The target is the flagellar protein FlgN from Spartinivicinus, or possibly one domain of it. The site is a mostly helical surface where leucines lie among polar and charged side chains.

Target sequence: MINQTLQHQLSTDITTLGQLTELLEKEQHALRDRDLDQLHQLLTIKNDCLNRLGQTAQHRSEALKQAGFTPNDEGLEQWLQTLPPPQQVESRKYWQTVKSHLAYCQTLNEINGCVLNRLQQTLHQLLTIYRGQSQASIKLYGAQGDTSAYQDSHILGTA

The starting design, a 79-residue minibinder, is the first lead: SLEELAKEALEFLKELVKKVKKDPDARDDAKDLFFILYALYVLIASFSDLREFFDEFYKVLPEFKEVIEEIEEEEEEEE

Predicted complex (target, then binder):
């Protein structure tokens, strides 16, 4: 009952995390290629995967609590130790696979977080330029009278 | 904060979109800023609570995407 429930949730999480890994890799490629249509398509699917992972994590915590275990990873380890040896070996393999996939997804998220930080820096630079220029039709340095070779009133590519 | 920055950038994008018909510099800036904001929009679900930016960008996304696509189509025909 609880053993089948928890084993099923681990198997489901392996599948969902595999899907999420593929999505995160595709998202990284789409960002690199500036493929906006691909980014948009991935958003809905990624949110669905994250929602499914959240639901199974909640159900797992509730199942562990109802069975008298701590409703966390520590409680999952306690549950594993109660299993007959053949089931324990198999369930530990599933749990190790879940942890491995989760760590990889976290690594992919951290890489995308670095992209986010660079986008934030680019926005800061762009907004600083736009505020200083007030409007693209006004050449701020041209008003000094000696620098007429204003090469780039829009410096998006230099950020 | 990133949310405040993104909201300010979105307001600037709204002004650029009004100018894209007549100003070549506004067209390039609109494309670049739209890509950056769209990338942030997609990444929000994974990383941070940018609720107000998310809601605002979602409202304008269909219109602005259409404008950007028209710009890109016109540039392909001019080549």
């Amino acid at each position: 009952m609880i053993n089948q429930t928890l084993q099923h949730q681990l198997s489901t999480d392996i599948t969902t995390l595999g899907q999420l890994t593929e999505l995160l890799e595709k998202e990284q490629h789409a960002l690199r290629d500036r493929d906006l249509d691909q980014l948009h398509q991935l958003l809905t699917i990624k949110n669905d995967c994250l929602n499914r992972l959240g639901q199974t994590a909640q159900h797992r915590s509730e199942a562990l609590k109802q069975a008298g275990f701590t409703p966390n990873d520590e409680g999952l380890e306690q549950w594993l130790q109660t299993l007959p040896p053949p089931q324990q070996v198999e369930s530990r393999k599933y749990w190790q696979t879940v942890k491995s996939h989760l760590a990889y997804c976290q690594t992919l998220n951290e890489i995308n977080g670095c992209v986010l930080n660079r986008l934030q820096q680019t926005l800061h630079q762009l907004l600083t330029i736009y505020r200083g220029q007030s409007q693209a039709s006004i050449k701020l340095y041209g008003a000094q009278g000696d620098t007429s070779a204003y090469q780039d009133s829009h410096i998006l590519g230099t950020a | 904060s990133l949310e405040e920055l993104a909201k300010e950038a979105l307001e600037f994008l709204k002004e650029l979109v009004k100018k894209v018909k007549k100003d070549p510099d506004a067209r390039d800036d609109a494309k670049d800023l739209f890509f950056i904001l769209y990338a942030l929009y997609v990444l929000i679900a994974s990383f941070s609570d940018l609720r107000e930016f998310f809601d605002e960008f979602y409202k304008v996304l269909p219109e602005f995407k259409e404008v950007i696509e028209e710009i890109e189509e016109e540039e392909e025909e001019e080549e």

All structures and binding outcomes here are in silico predictions, not measurements.

The complex between the target and the D29→L/D32→E/L40→M variant is predicted to be tighter than the starting one. All three substitutions lie in binder helix 2. M40 keeps the contacts with target L116 and L119 and adds L123, as suits a long, flexible hydrophobe. E32 preserves the salt bridge to target R34, while position 29 lets go of target Y130. The three carry forward together.

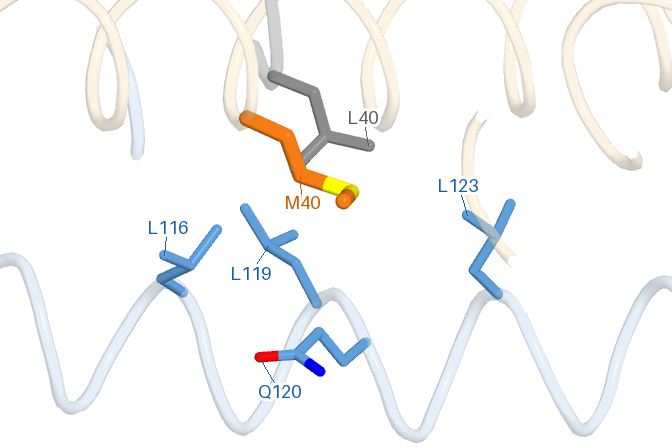
L40→M beside target L116, L119, Q120 and L123, with the old side chain gray, the new one orange and target residues blue. The close-ups each come from a single predicted structure, whose polar contacts are dashed; the text goes by what most predictions agree on, which may be fewer bonds.

If you make L33→I/A39→M in this binder, predicted binding goes up. In helix 2, A39 only grazes target L31 and L119, whereas methionine rests against both, plausibly filling spare hydrophobic space. I33 also settles against target L123. Both join the lead.

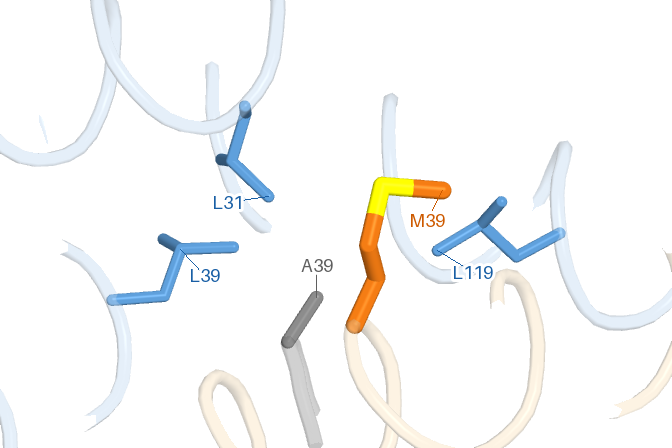
A39→M with target L31, L39 and L119.

The L29→F/M39→L/L43→A variant is likely to bind far less avidly than the current lead. The lead's L43 nestles among target L31, N112, V115 and L116, and its M39 spans target L31 and L119. Shortening both might hollow out the interface, but the variant cannot be placed reliably, so its contacts are unknown.

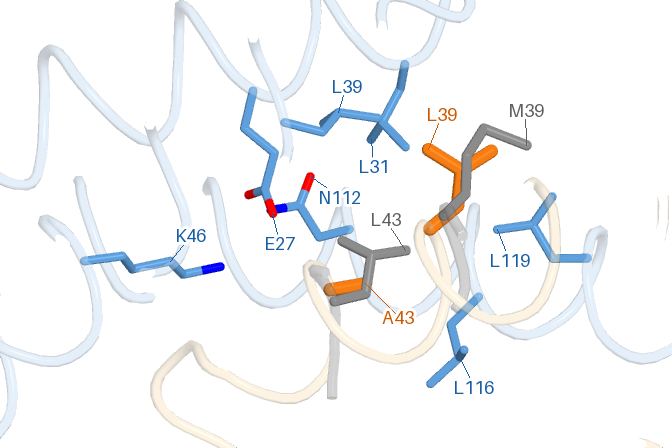
L43→A and M39→L with target residues including L31, N112, L116 and L119.

Carrying E8→D/K19→E/D25→V/F35→E, the binder forms a stronger predicted interaction than the current lead. In helix 2, E35 replaces an aromatic contact with a salt bridge to target R34. In helix 1, D8 keeps the salt bridge to target R131 and adds a backbone hydrogen bond. E19 makes no lasting contact, and loop residue V25 only brushes target Y130. Charge pairing may explain the gain, and all four are kept.

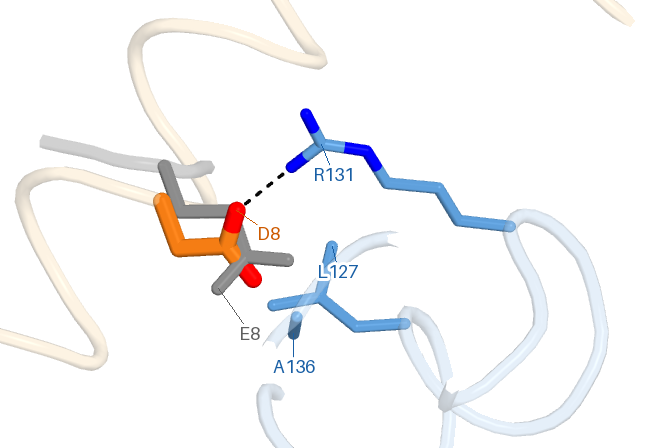
E8→D with target L127 and R131.

The F34→Y/I44→L variant is modelled to form a tighter complex than the current lead. Local contacts do not explain this: Y34 still leans on target L36, and L44 touches target L116 less than isoleucine does. The pose shifts, however. Binder L5 leaves target L123 and H124 for N117, F12 gains target L123, and D23 hydrogen-bonds to target Y130. This becomes the lead.

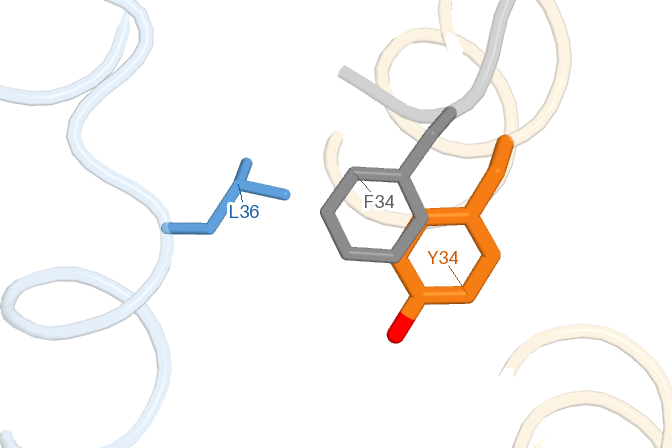
F34→Y with target L36.

If you make E35→Y/L44→W, predicted binding goes down. Y35 lies against target R34 and L36 but cannot form the salt bridge, and bulky W44 finds no stable partner. Binder L5 slides back to target L123 and H124, undoing the recent shift.

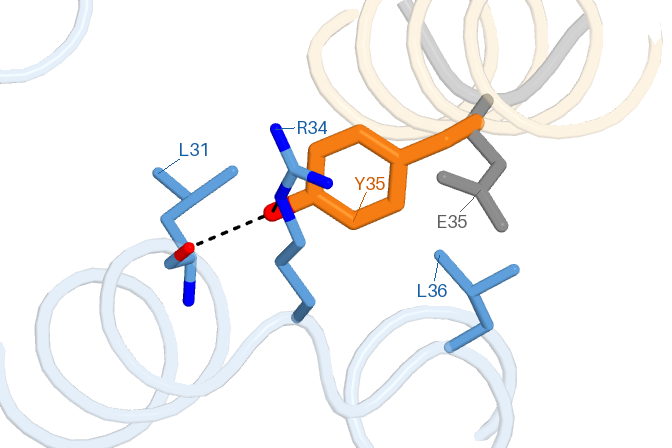
E35→Y with target L31, R34 and L36.

The V42→W/F54→M variant is expected to bind far less avidly than the current lead. W42 keeps valine's contacts with target L39 and L43 but loses the backbone hydrogen bond to target K46, perhaps through crowding. In helix 3, M54 gives up the aromatic contact with target L43. The pose again slips back.

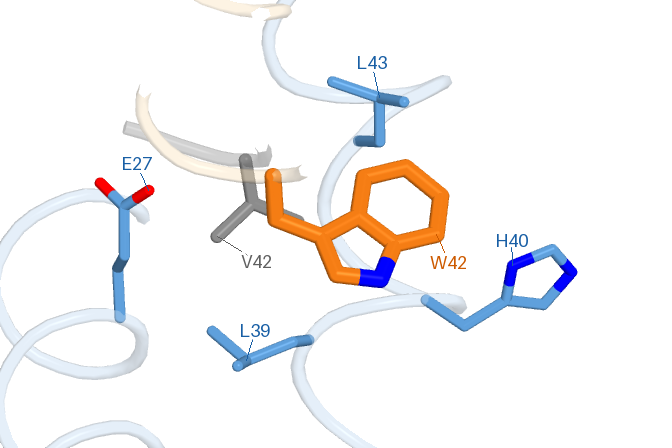
V42→W with target E27, L39, H40 and L43.

Carrying D8→E/Y41→H/F47→E/F54→R, the binder has a weaker predicted interaction than the current lead. E8 regains target L127 and R131 as the pose reverts, but H41 and R54 largely abandon target L43. In the loop after helix 2, E47 loses phenylalanine's hold on target N109 and N112. Replacing these aromatics with polar groups probably costs useful packing.

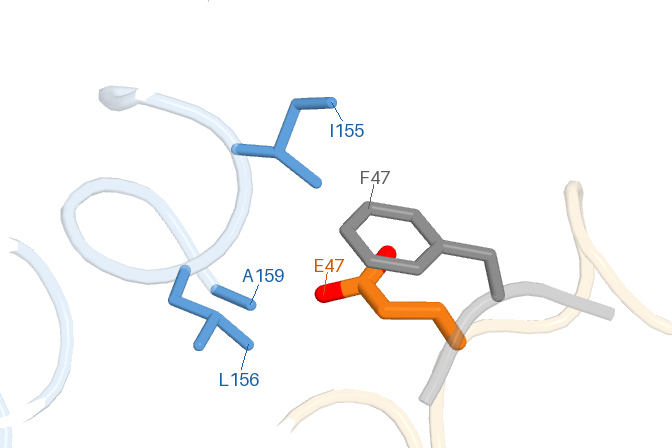
F47→E with target I155, L156 and A159, the old binder laid onto the new pose.

The complex with the D23→S/F47→M variant is predicted to be looser than that with the current lead. Both loop positions disengage: S23 drops the hydrogen bond to target Y130, and M47, though hydrophobic, does not hold target N109 and N112. The pose reverts here too.

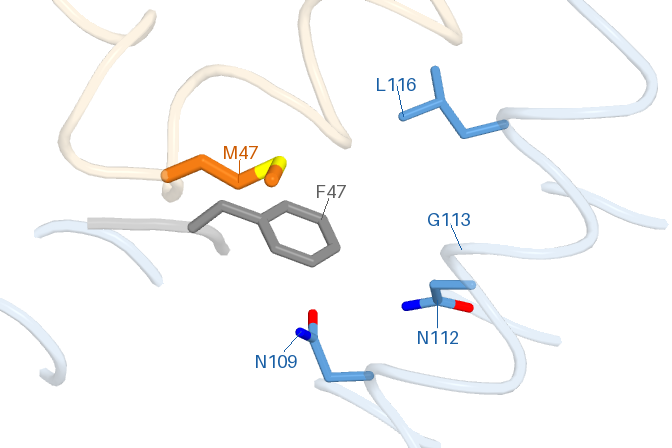
F47→M with target N109, N112, G113 and L116.

If you make F12→E alone, predicted binding goes up. In helix 1, phenylalanine rests on target L123 and L127. Glutamate keeps L127, adds H124 and forms a salt bridge with target R131. The earlier E19 now pairs with that arginine too, and binder L2 reaches target G113, though D23 trades its hydrogen bond to target Y130 for a backbone one. This basic edge seems to suit an acid better than a ring, and E12 enters the lead.

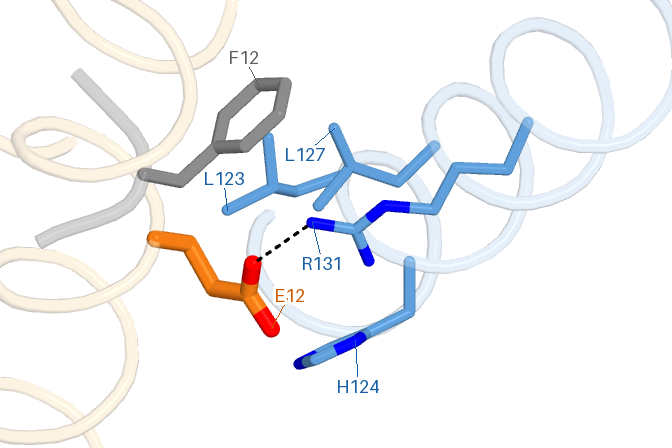
F12→E with target L123, H124, L127 and R131.

The L2→A/L37→M/L44→V variant is likely to bind far less avidly than the current lead. At the start of helix 1, alanine all but loses leucine's contacts with target G113 and L116. M37 retains target L123. V44 moves onto target L116 while binder F47 comes off it, so thinner packing around that leucine is a plausible cause.

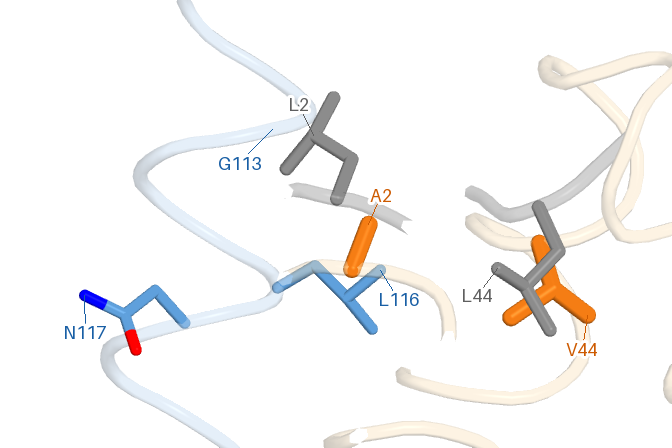
L2→A and L44→V with target G113, L116 and N117.

Carrying L5→Y/F47→N, the binder forms a far weaker predicted interaction than the current lead. Y5 keeps leucine's contacts with target L116, N117 and Q120 and adds a hydrogen bond to N117. N47, however, loses target N109, N112 and L116, and binder L2 and F54 also lose contacts. The new bond apparently cannot compensate.

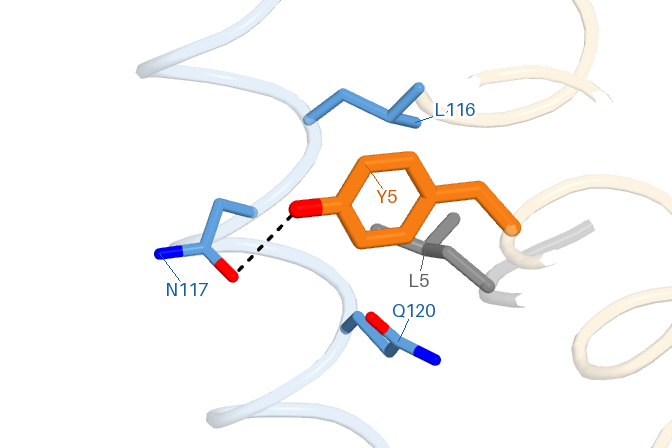
L5→Y with target L116, N117 and Q120.

The D8→T/L44→V variant is modelled to form a looser complex than the current lead. D8 by now hydrogen-bonds to target Q120 and H124, and threonine keeps neither bond. As before, V44 gains target L116 while binder F47 loses it, suggesting that the two compete.

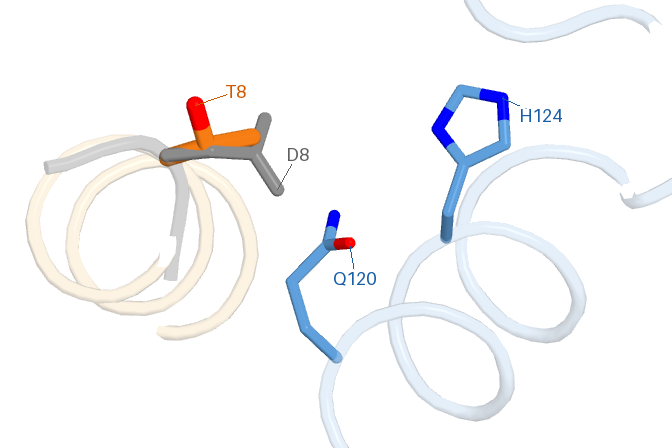
D8→T with target Q120 and H124.

If you make E19→D/P24→G/Y34→F/E35→D, predicted binding drops sharply. The shorter acids lose their salt bridges, D19 to target R131 and D35 to target R34, although D19 picks up target Y130. F34 leaves target L36, and G24, like the proline, has no regular partner. Reach may matter as much as charge.

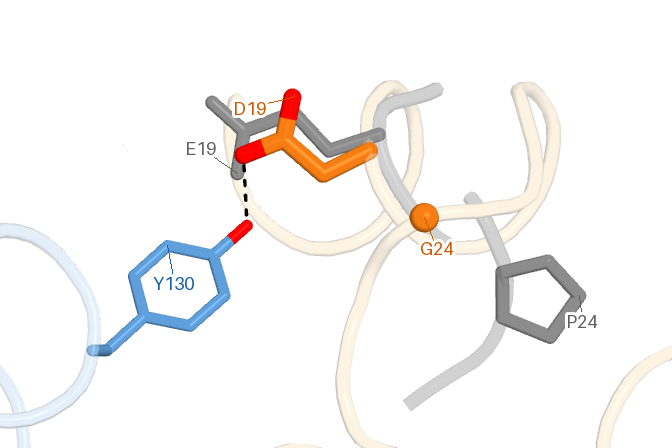
E19→D and P24→G with target Y130, the old binder laid onto the new pose.

The I33→W variant is likely to bind about as well as the current lead. Tryptophan keeps target L126 and adds Y130. Meanwhile binder D8 loses its hydrogen bonds, and E15 replaces E12 in pairing with target R131. Gains and losses may cancel, and I33 stays.

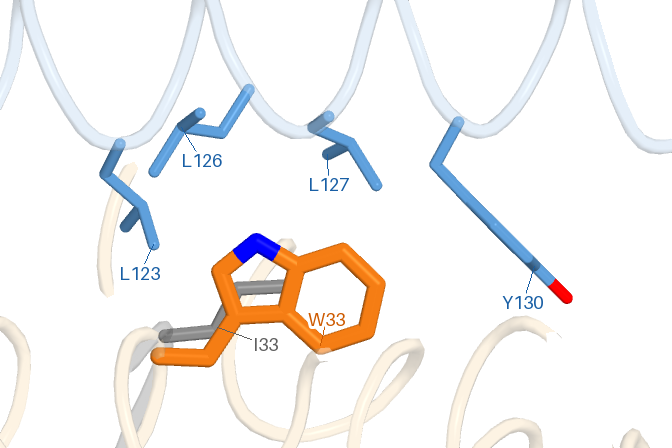
I33→W with target L123, L126, L127 and Y130.

Carrying L5→F/F47→I, the binder makes a much weaker predicted interaction than the current lead. F5 leaves target L116 and N117 for L123, H124 and L127, recalling the starting arrangement. I47 holds none of phenylalanine's partners, so both substitutions take packing away from target L116.

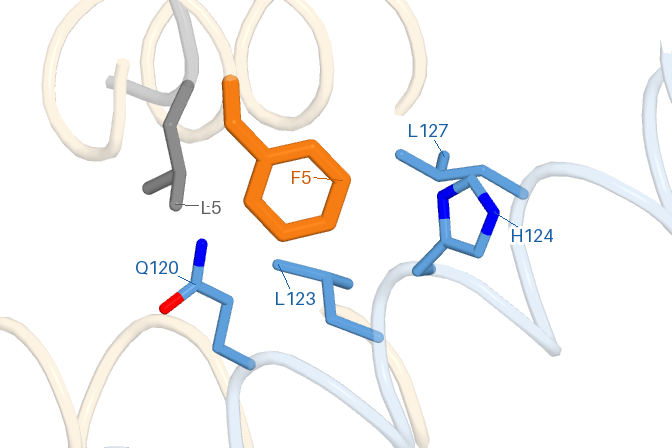
L5→F with target Q120, L123, H124 and L127, the old binder laid onto the new pose.

The complex with the L29→A/L43→A/R51→K variant is predicted to be far looser than that with the current lead. A43 retains target L116 but loses L31, N112 and V115, probably leaving a cavity. A29 keeps target Y130 but loses L126, and K51 in helix 3 gives up only glancing contacts.

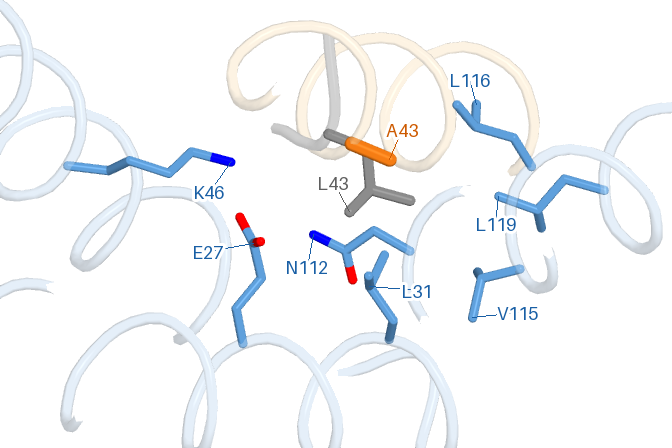
L43→A with target residues including L31, N112, V115 and L116.

The best design overall is the lead established by F12→E. It has a confidently modelled interface and is predicted to bind far better than the start.

Final sequence: SLEELAKDALEELKELVKEVKKDPVARDLAKEIYEILYMMYVLLASFSDLREFFDEFYKVLPEFKEVIEEIEEEEEEEE

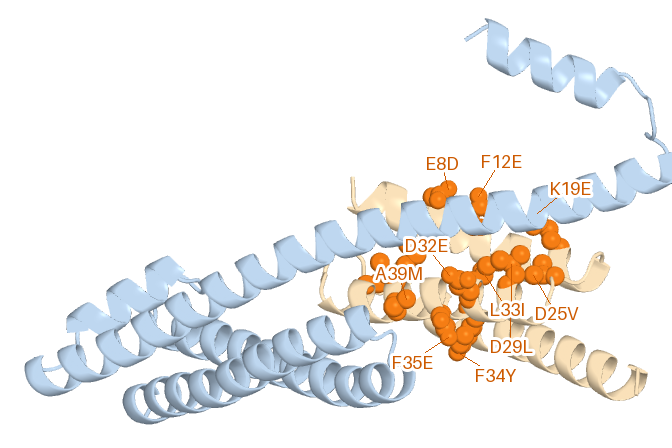
The final complex, with the target pale blue, the binder pale orange and side chains that differ from the start as orange spheres.

The predictions favor a hydrophobic helix 2, with binder I36, M39, M40 and L43 covering target L31, V115, L116, L119 and L123. Binder L2, L5 and F47 complete the packing around target L116, while Y41 and F54 cover target L43. At the edges they favor acids: glutamates at binder 12 and 19 for target R131, glutamates at 32 and 35 for target R34, and aspartate at 8 for target Q120 and H124.

They disfavor variants that shrink binder L2 or L43, shorten E19 and E35, put tryptophan at 42, put valine or tryptophan at 44, or replace F47, even with another hydrophobe. Those lessons come from combined substitutions and remain inferences. Only two effects are isolated: binder position 33 tolerates extra bulk without predicted gain, and position 12 is predicted to do better with glutamate than with phenylalanine.